Scientist: The target is a transposase from Erysipelotrichales, possibly just one domain of it: QNKTCHRQAVSDTMADKAIEYSKTIYSGCDKDDIEVLILQRFIKKLNEDMAEAERTIGEIIKLAQELPDFNIIKSIPGIGDNLAARIIAELGDMTRFKKKNELVAFAGLDPRISESGQNDGDHMHITKKGNKRLRCLLYLAVTCSIRLKRDDNSIKDFYIKKKQQSNPMCSKAAKTACASKLVRIIYSMCKTGELYQYNK
The binder is a nanobody, numbered sequentially along the chain, and it starts as: EVQLQASGGGLVQAGGSLRLSCAASRSLLLFKIMGWYRQAPGKQRELVASITSFDDLKYPDSVKGRFAISRDNAENTVYLQMNSLKPEDTAVYYCNTRMDNALQFWGQGTQVTVSS
Where does it sit?

Colleague: On the target's helix residues Q65, E66, P68, D69, I72, M94, T95, Y187, C190, K191 and T192, plus loop residues L67, F97, G193, E194 and L195. The structures are computed, and so is every binding effect we discuss: plausible, but predicted rather than measured.

Scientist: The first candidate is R26F/L30Q/F54P. In the starting design, the binder's R26 grazes E66, L30 grazes E66 and P68, and F54 in CDR2 packs against M94, T95, Y187 and K191. What is the binding consequence?

Colleague: Reduced binding, by prediction, and by a large margin. The model finds no trustworthy placement for this variant, so there are no new contacts to read. Proline lacks phenylalanine's aromatic bulk, which may matter at 54, but three replacements came together and none can be singled out. The starting design remains the incumbent.

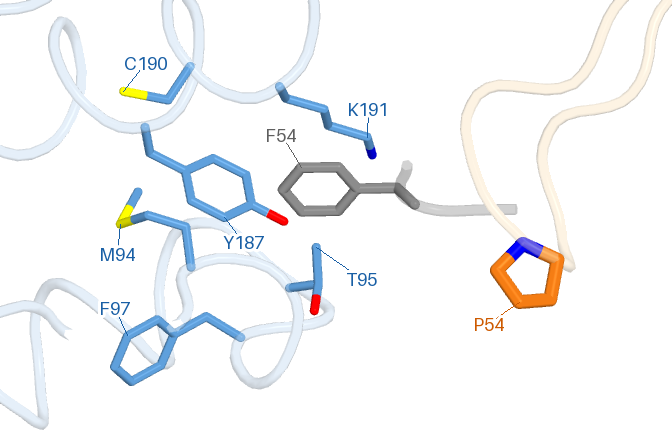
Close-up of F54P laid onto the earlier design's pose, with the old side chain gray, the new one orange, and target residues M94, T95, F97, Y187, C190 and K191 blue. Only one of the repeated predictions is pictured each time, with dashes for its possible hydrogen bonds; the text follows the consensus of the predictions, so the two can differ.

Scientist: Next is L30F/M99R/N101Q. L30 grazes E66 and P68. In CDR3, M99 grazes I72, while N101 packs on E194 and pairs backbone to backbone with G193. What happens to binding?

Colleague: Binding increases strongly, according to the prediction. The side chain of R99 now hydrogen-bonds to the backbone of Q65, E66 and L67 and packs on P68. Q101 keeps the G193 pairing, and its side chain adds a hydrogen bond to the backbone of T192. F30 touches no more than L30 did. Longer polar side chains reaching exposed backbone probably help, though the three replacements aren't separated. All three carry forward in the new incumbent.

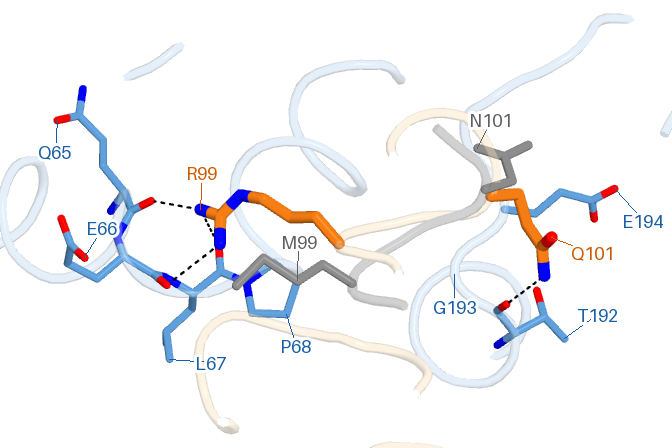
Close-up of N101Q and M99R, with target residues Q65, E66, L67, P68, T192, G193 and E194.

Scientist: On that incumbent, take L29F/F31I/R99M. L29 brushes L67 and P68, F31 brushes P68, and R99 holds the backbone contacts you just described. Up, down or flat?

Colleague: Down, and far down, in the predictions. No reliable pose emerges. Methionine can't supply arginine's charged hydrogen bonds, a likely part of the loss, but the two CDR1 replacements may contribute too. The incumbent stays.

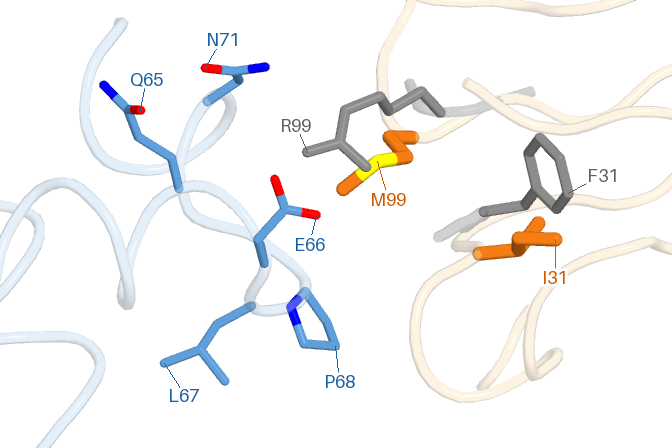
Close-up of R99M and F31I, with target residues Q65, E66, L67, P68 and N71.

Scientist: Now a single replacement, F54E. In the incumbent, F54 packs on M94, T95, Y187, C190 and K191. How does the candidate fare?

Colleague: It is predicted to fare much worse than the incumbent, which is kept. The model can't place it with any confidence. Glutamate might seem suited to the positive K191, but a charged side chain probably can't replace aromatic packing against M94 and Y187. Here the effect belongs to position 54 alone.

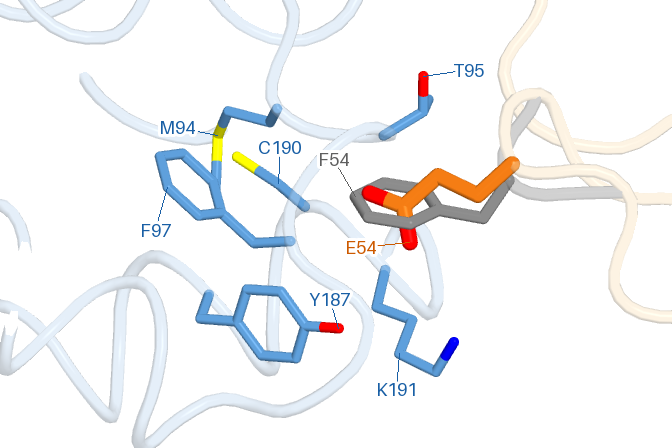
Close-up of F54E laid onto the earlier design's pose, with target residues M94, T95, F97, Y187, C190 and K191.

Scientist: Then T52S/R99K/D100N. T52 grazes K191, R99 grips the backbone of Q65, E66 and L67 and packs on P68, and D100 packs on I72 and L195. What is the consequence for binding?

Colleague: Sharply reduced binding, as modelled. K99 still packs on P68 but loses all those backbone hydrogen bonds. S52 has no steady target contact, and F54 no longer packs on C190. N100 keeps both of its partners, and Q101 even gains contact with L195. Lysine keeps the positive charge but has fewer hydrogen-bonding groups than arginine, which may explain much of the drop. The incumbent is unchanged.

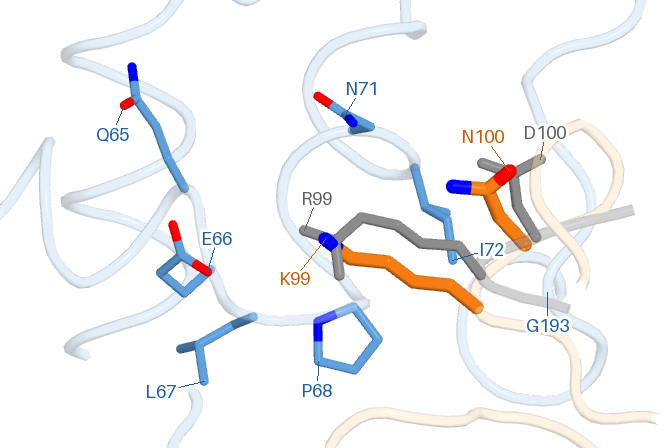
Close-up of R99K and D100N, with target residues Q65, E66, L67, P68, N71, I72 and G193.

Scientist: The next candidate is L29F/D100N/A102R. L29 brushes L67 and P68, D100 packs on I72 and L195, and A102 just reaches L195. What happens to binding?

Colleague: Binding decreases in the prediction, plainly but less drastically than in the previous candidate. R102 packs on L195, Q101 gains a hydrogen bond to that residue's backbone, and N100 holds its contacts. F29 loses only the light touch on L67. The contacts don't explain the fall; if anything, they look richer. The incumbent stands.

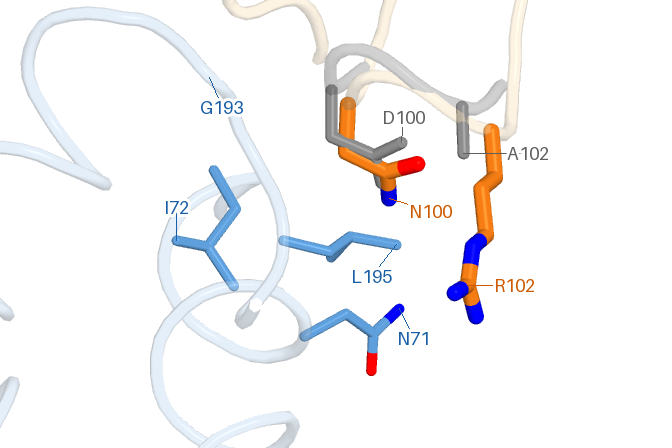
Close-up of D100N and A102R, with target residues N71, I72, G193 and L195.

Scientist: F30Y/I33L/S53Q, then. F30 skims E66 and P68, I33 skims T192, and S53 skims T95. Up, down or flat?

Colleague: Down, by a wide predicted margin, so the incumbent remains. Y30 touches the same residues as F30, L33 loses its steady contact, and Q53 reaches P68 as well as T95. F54 gives up C190. Those changes look too small to account for so large a drop, and no single replacement can be blamed.

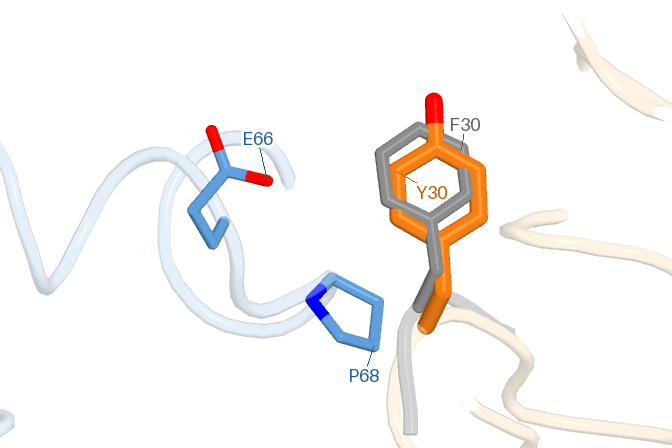
Close-up of F30Y, with target residues E66 and P68.

Scientist: Next is K32V alone. K32 in CDR1 forms a salt bridge with D69, hydrogen-bonds to the backbone of C190, and packs on P68, C190 and G193. How does it compare with the incumbent?

Colleague: It is expected to fare far worse, and the incumbent holds. The model offers no dependable pose. Valine is uncharged and can form neither the salt bridge nor the hydrogen bond, the likeliest reason for the loss. As a lone replacement, it ties the effect directly to position 32.

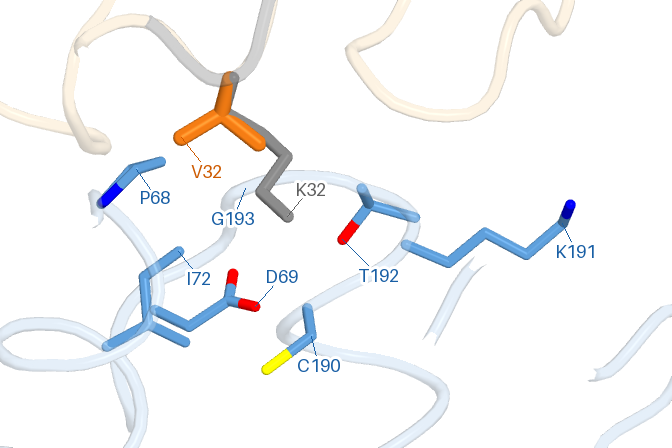
Close-up of K32V laid onto the earlier design's pose, with target residues P68, D69, I72, C190, K191, T192 and G193.

Scientist: Another single replacement: L29S, where L29 lightly touches L67 and P68. What is the binding consequence?

Colleague: Essentially unaltered binding, by prediction. S29 still grazes P68 but not L67. The old contact was slight, so a smaller, polar side chain probably costs little here. The replacement isn't carried forward.

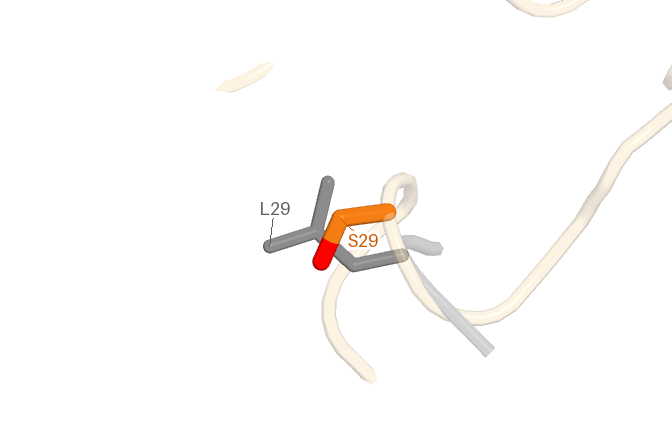
Close-up of L29S, where no target residue is close enough to be drawn.

Scientist: F31M/K32W/T52Q comes next. F31 brushes P68, T52 brushes K191, and K32 has the D69 salt bridge and the contacts around C190. What happens to binding?

Colleague: Binding decreases greatly in the prediction, leaving the incumbent in place. Again there is no pose to trust. Tryptophan brings bulk but no charge to face D69, which fits the K32V result, though F31M and T52Q may share the blame.

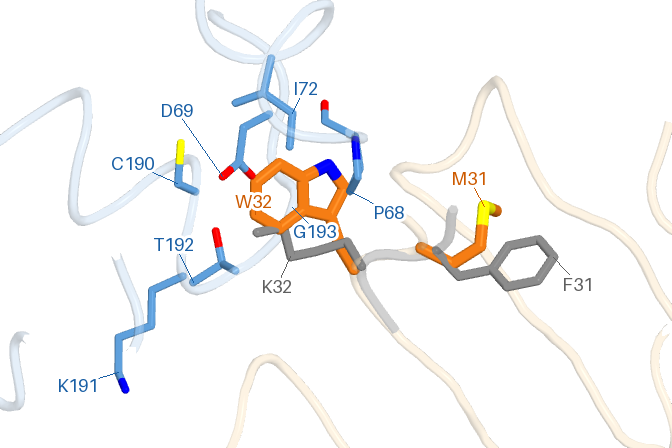
Close-up of K32W and F31M laid onto the earlier design's pose, with target residues P68, D69, I72, C190, K191, T192 and G193.

Scientist: And K32R/I33R/D100G? That keeps a positive charge at 32. I33 only skims T192, while D100 packs on I72 and L195. Up, down or flat?

Colleague: Down, again by a large predicted margin, and the incumbent stays. The model gives no credible placement. Arginine is larger than lysine and may not fit the same space, but I33R adds another charge and D100G removes a packing side chain, so the cause is unresolved.

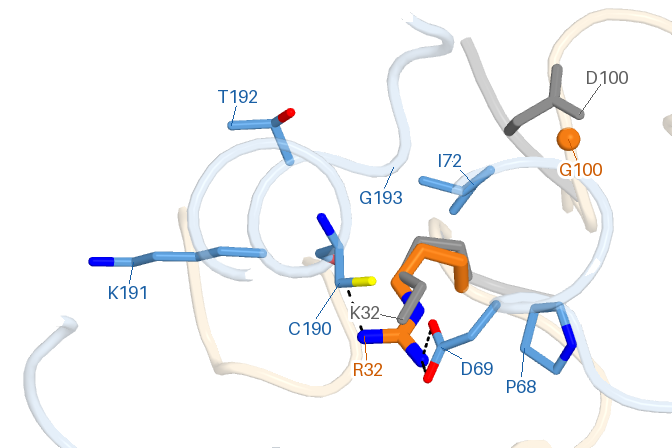
Close-up of K32R and D100G, with target residues P68, D69, I72, C190, K191, T192 and G193.

Scientist: Now F30A/F31L/F54V. F30 grazes E66 and P68, F31 grazes P68, and F54 packs on M94, T95, Y187, C190 and K191. How does it fare?

Colleague: Much worse than the incumbent, the predictions say, so nothing carries forward. No convincing pose appears. All three replacements remove an aromatic ring, and valine probably fills too little of the space F54 occupies, but the individual shares are unknown.

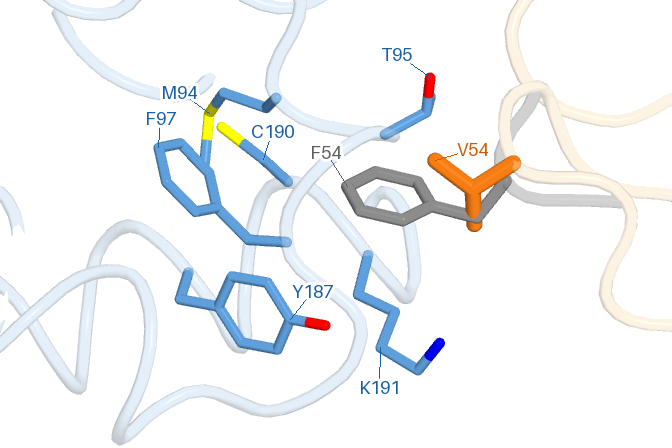
Close-up of F54V laid onto the earlier design's pose, with target residues M94, T95, F97, Y187, C190 and K191.

Scientist: M34L is next, on its own. M34 has no steady contact with the target. What is the consequence for binding?

Colleague: Enhanced binding, as predicted, by a plain margin. L34 makes no steady target contact either, so direct contacts don't explain the gain. An indirect effect within the nanobody is possible. M34L joins the incumbent.

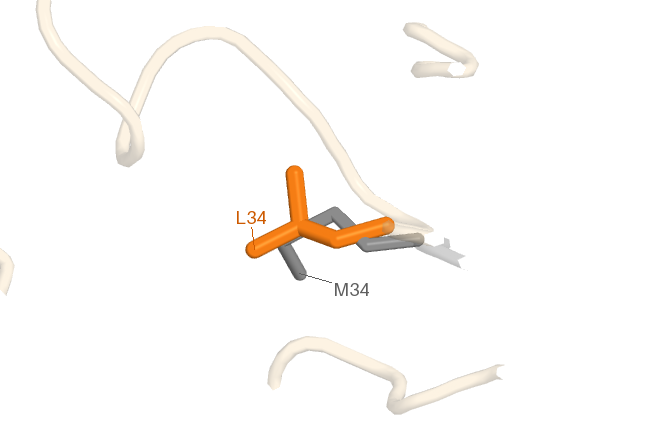
Close-up of M34L, where no target residue is close enough to be drawn.

Scientist: On this incumbent, R26W/L29W/F54W. R26 is now modelled in a salt bridge with E66, L29 grazes E66, L67 and P68, and F54 keeps its five packing partners. What happens to binding?

Colleague: Binding is predicted to decrease heavily, and the incumbent is retained. There is no believable pose. Tryptophan at 54 is still aromatic but larger, so it may not fit; at 26 it gives up the charge facing E66. The candidate can't separate those effects.

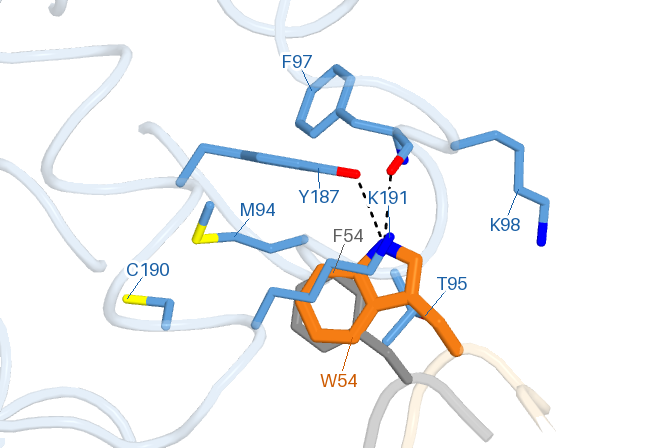
Close-up of F54W, with target residues M94, T95, F97, K98, Y187, C190 and K191.

Scientist: Then L29S/D100N/L103S. L29 has those same light touches, D100 packs on I72 and L195, and L103 has no steady target contact. Up, down or flat?

Colleague: Up, plainly, by prediction, and all three replacements carry forward. Yet S29 and N100 keep the same partners, and S103 still has none, so the contacts don't explain the gain. L29S alone was neutral on an earlier incumbent, which hints at the other two or at the combination, without settling it.

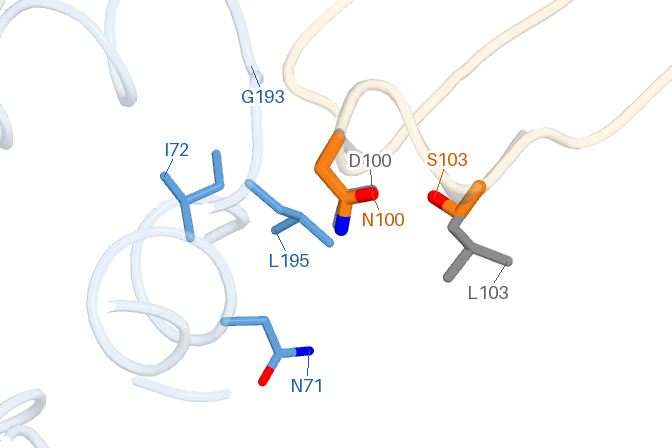
Close-up of D100N and L103S, with target residues N71, I72, G193 and L195.

Scientist: So which design is best overall?

Colleague: This last one, predicted to bind far better than the starting design. It carries L29S, L30F, M34L, M99R, D100N, N101Q and L103S: EVQLQASGGGLVQAGGSLRLSCAASRSLSFFKILGWYRQAPGKQRELVASITSFDDLKYPDSVKGRFAISRDNAENTVYLQMNSLKPEDTAVYYCNTRRNQASQFWGQGTQVTVSS

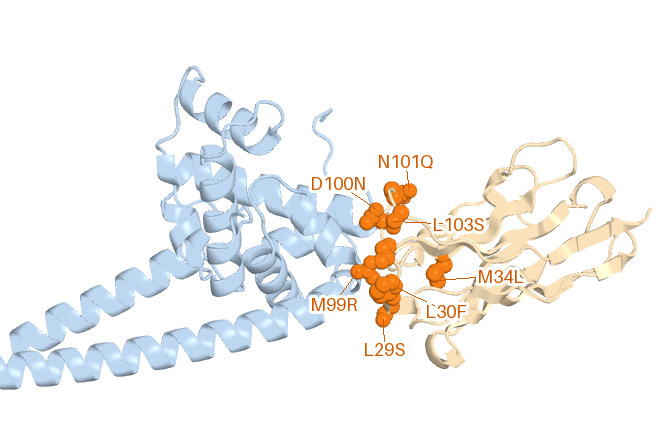
The whole final complex, with the target pale blue, the binder pale orange, and side chains that differ from the start shown as orange spheres.

Scientist: What does this target want from a binder?

Colleague: The predictions favor a positive side chain at 32, specifically lysine, facing D69 and C190. Valine alone fails there; tryptophan and arginine fail only in combinations. At 54 they favor phenylalanine against M94, T95, Y187, C190 and K191. Glutamate alone fails, while proline, valine and tryptophan fail alongside other replacements.

At 99, arginine suits the exposed backbone around Q65 to L67 and packs on P68; candidates with lysine or methionine there lose ground, though never in isolation. Glutamine at 101 reaches T192 and G193, but its gain arrived with two other replacements. R26 opposite E66 and D56 opposite K191 add charge pairing in the final model; R26 is best kept, with some doubt, and D56 is untested.

Position 29 tolerates serine. Position 100 accepts asparagine in the best design, although the same replacement also appears in two weaker candidates. M34L helps without touching the target, so residues behind the interface deserve attention too. What to avoid is losing the charge at 32 or the aromatic ring at 54, and assuming that extra contacts, like those of A102R's candidate, mean stronger predicted binding.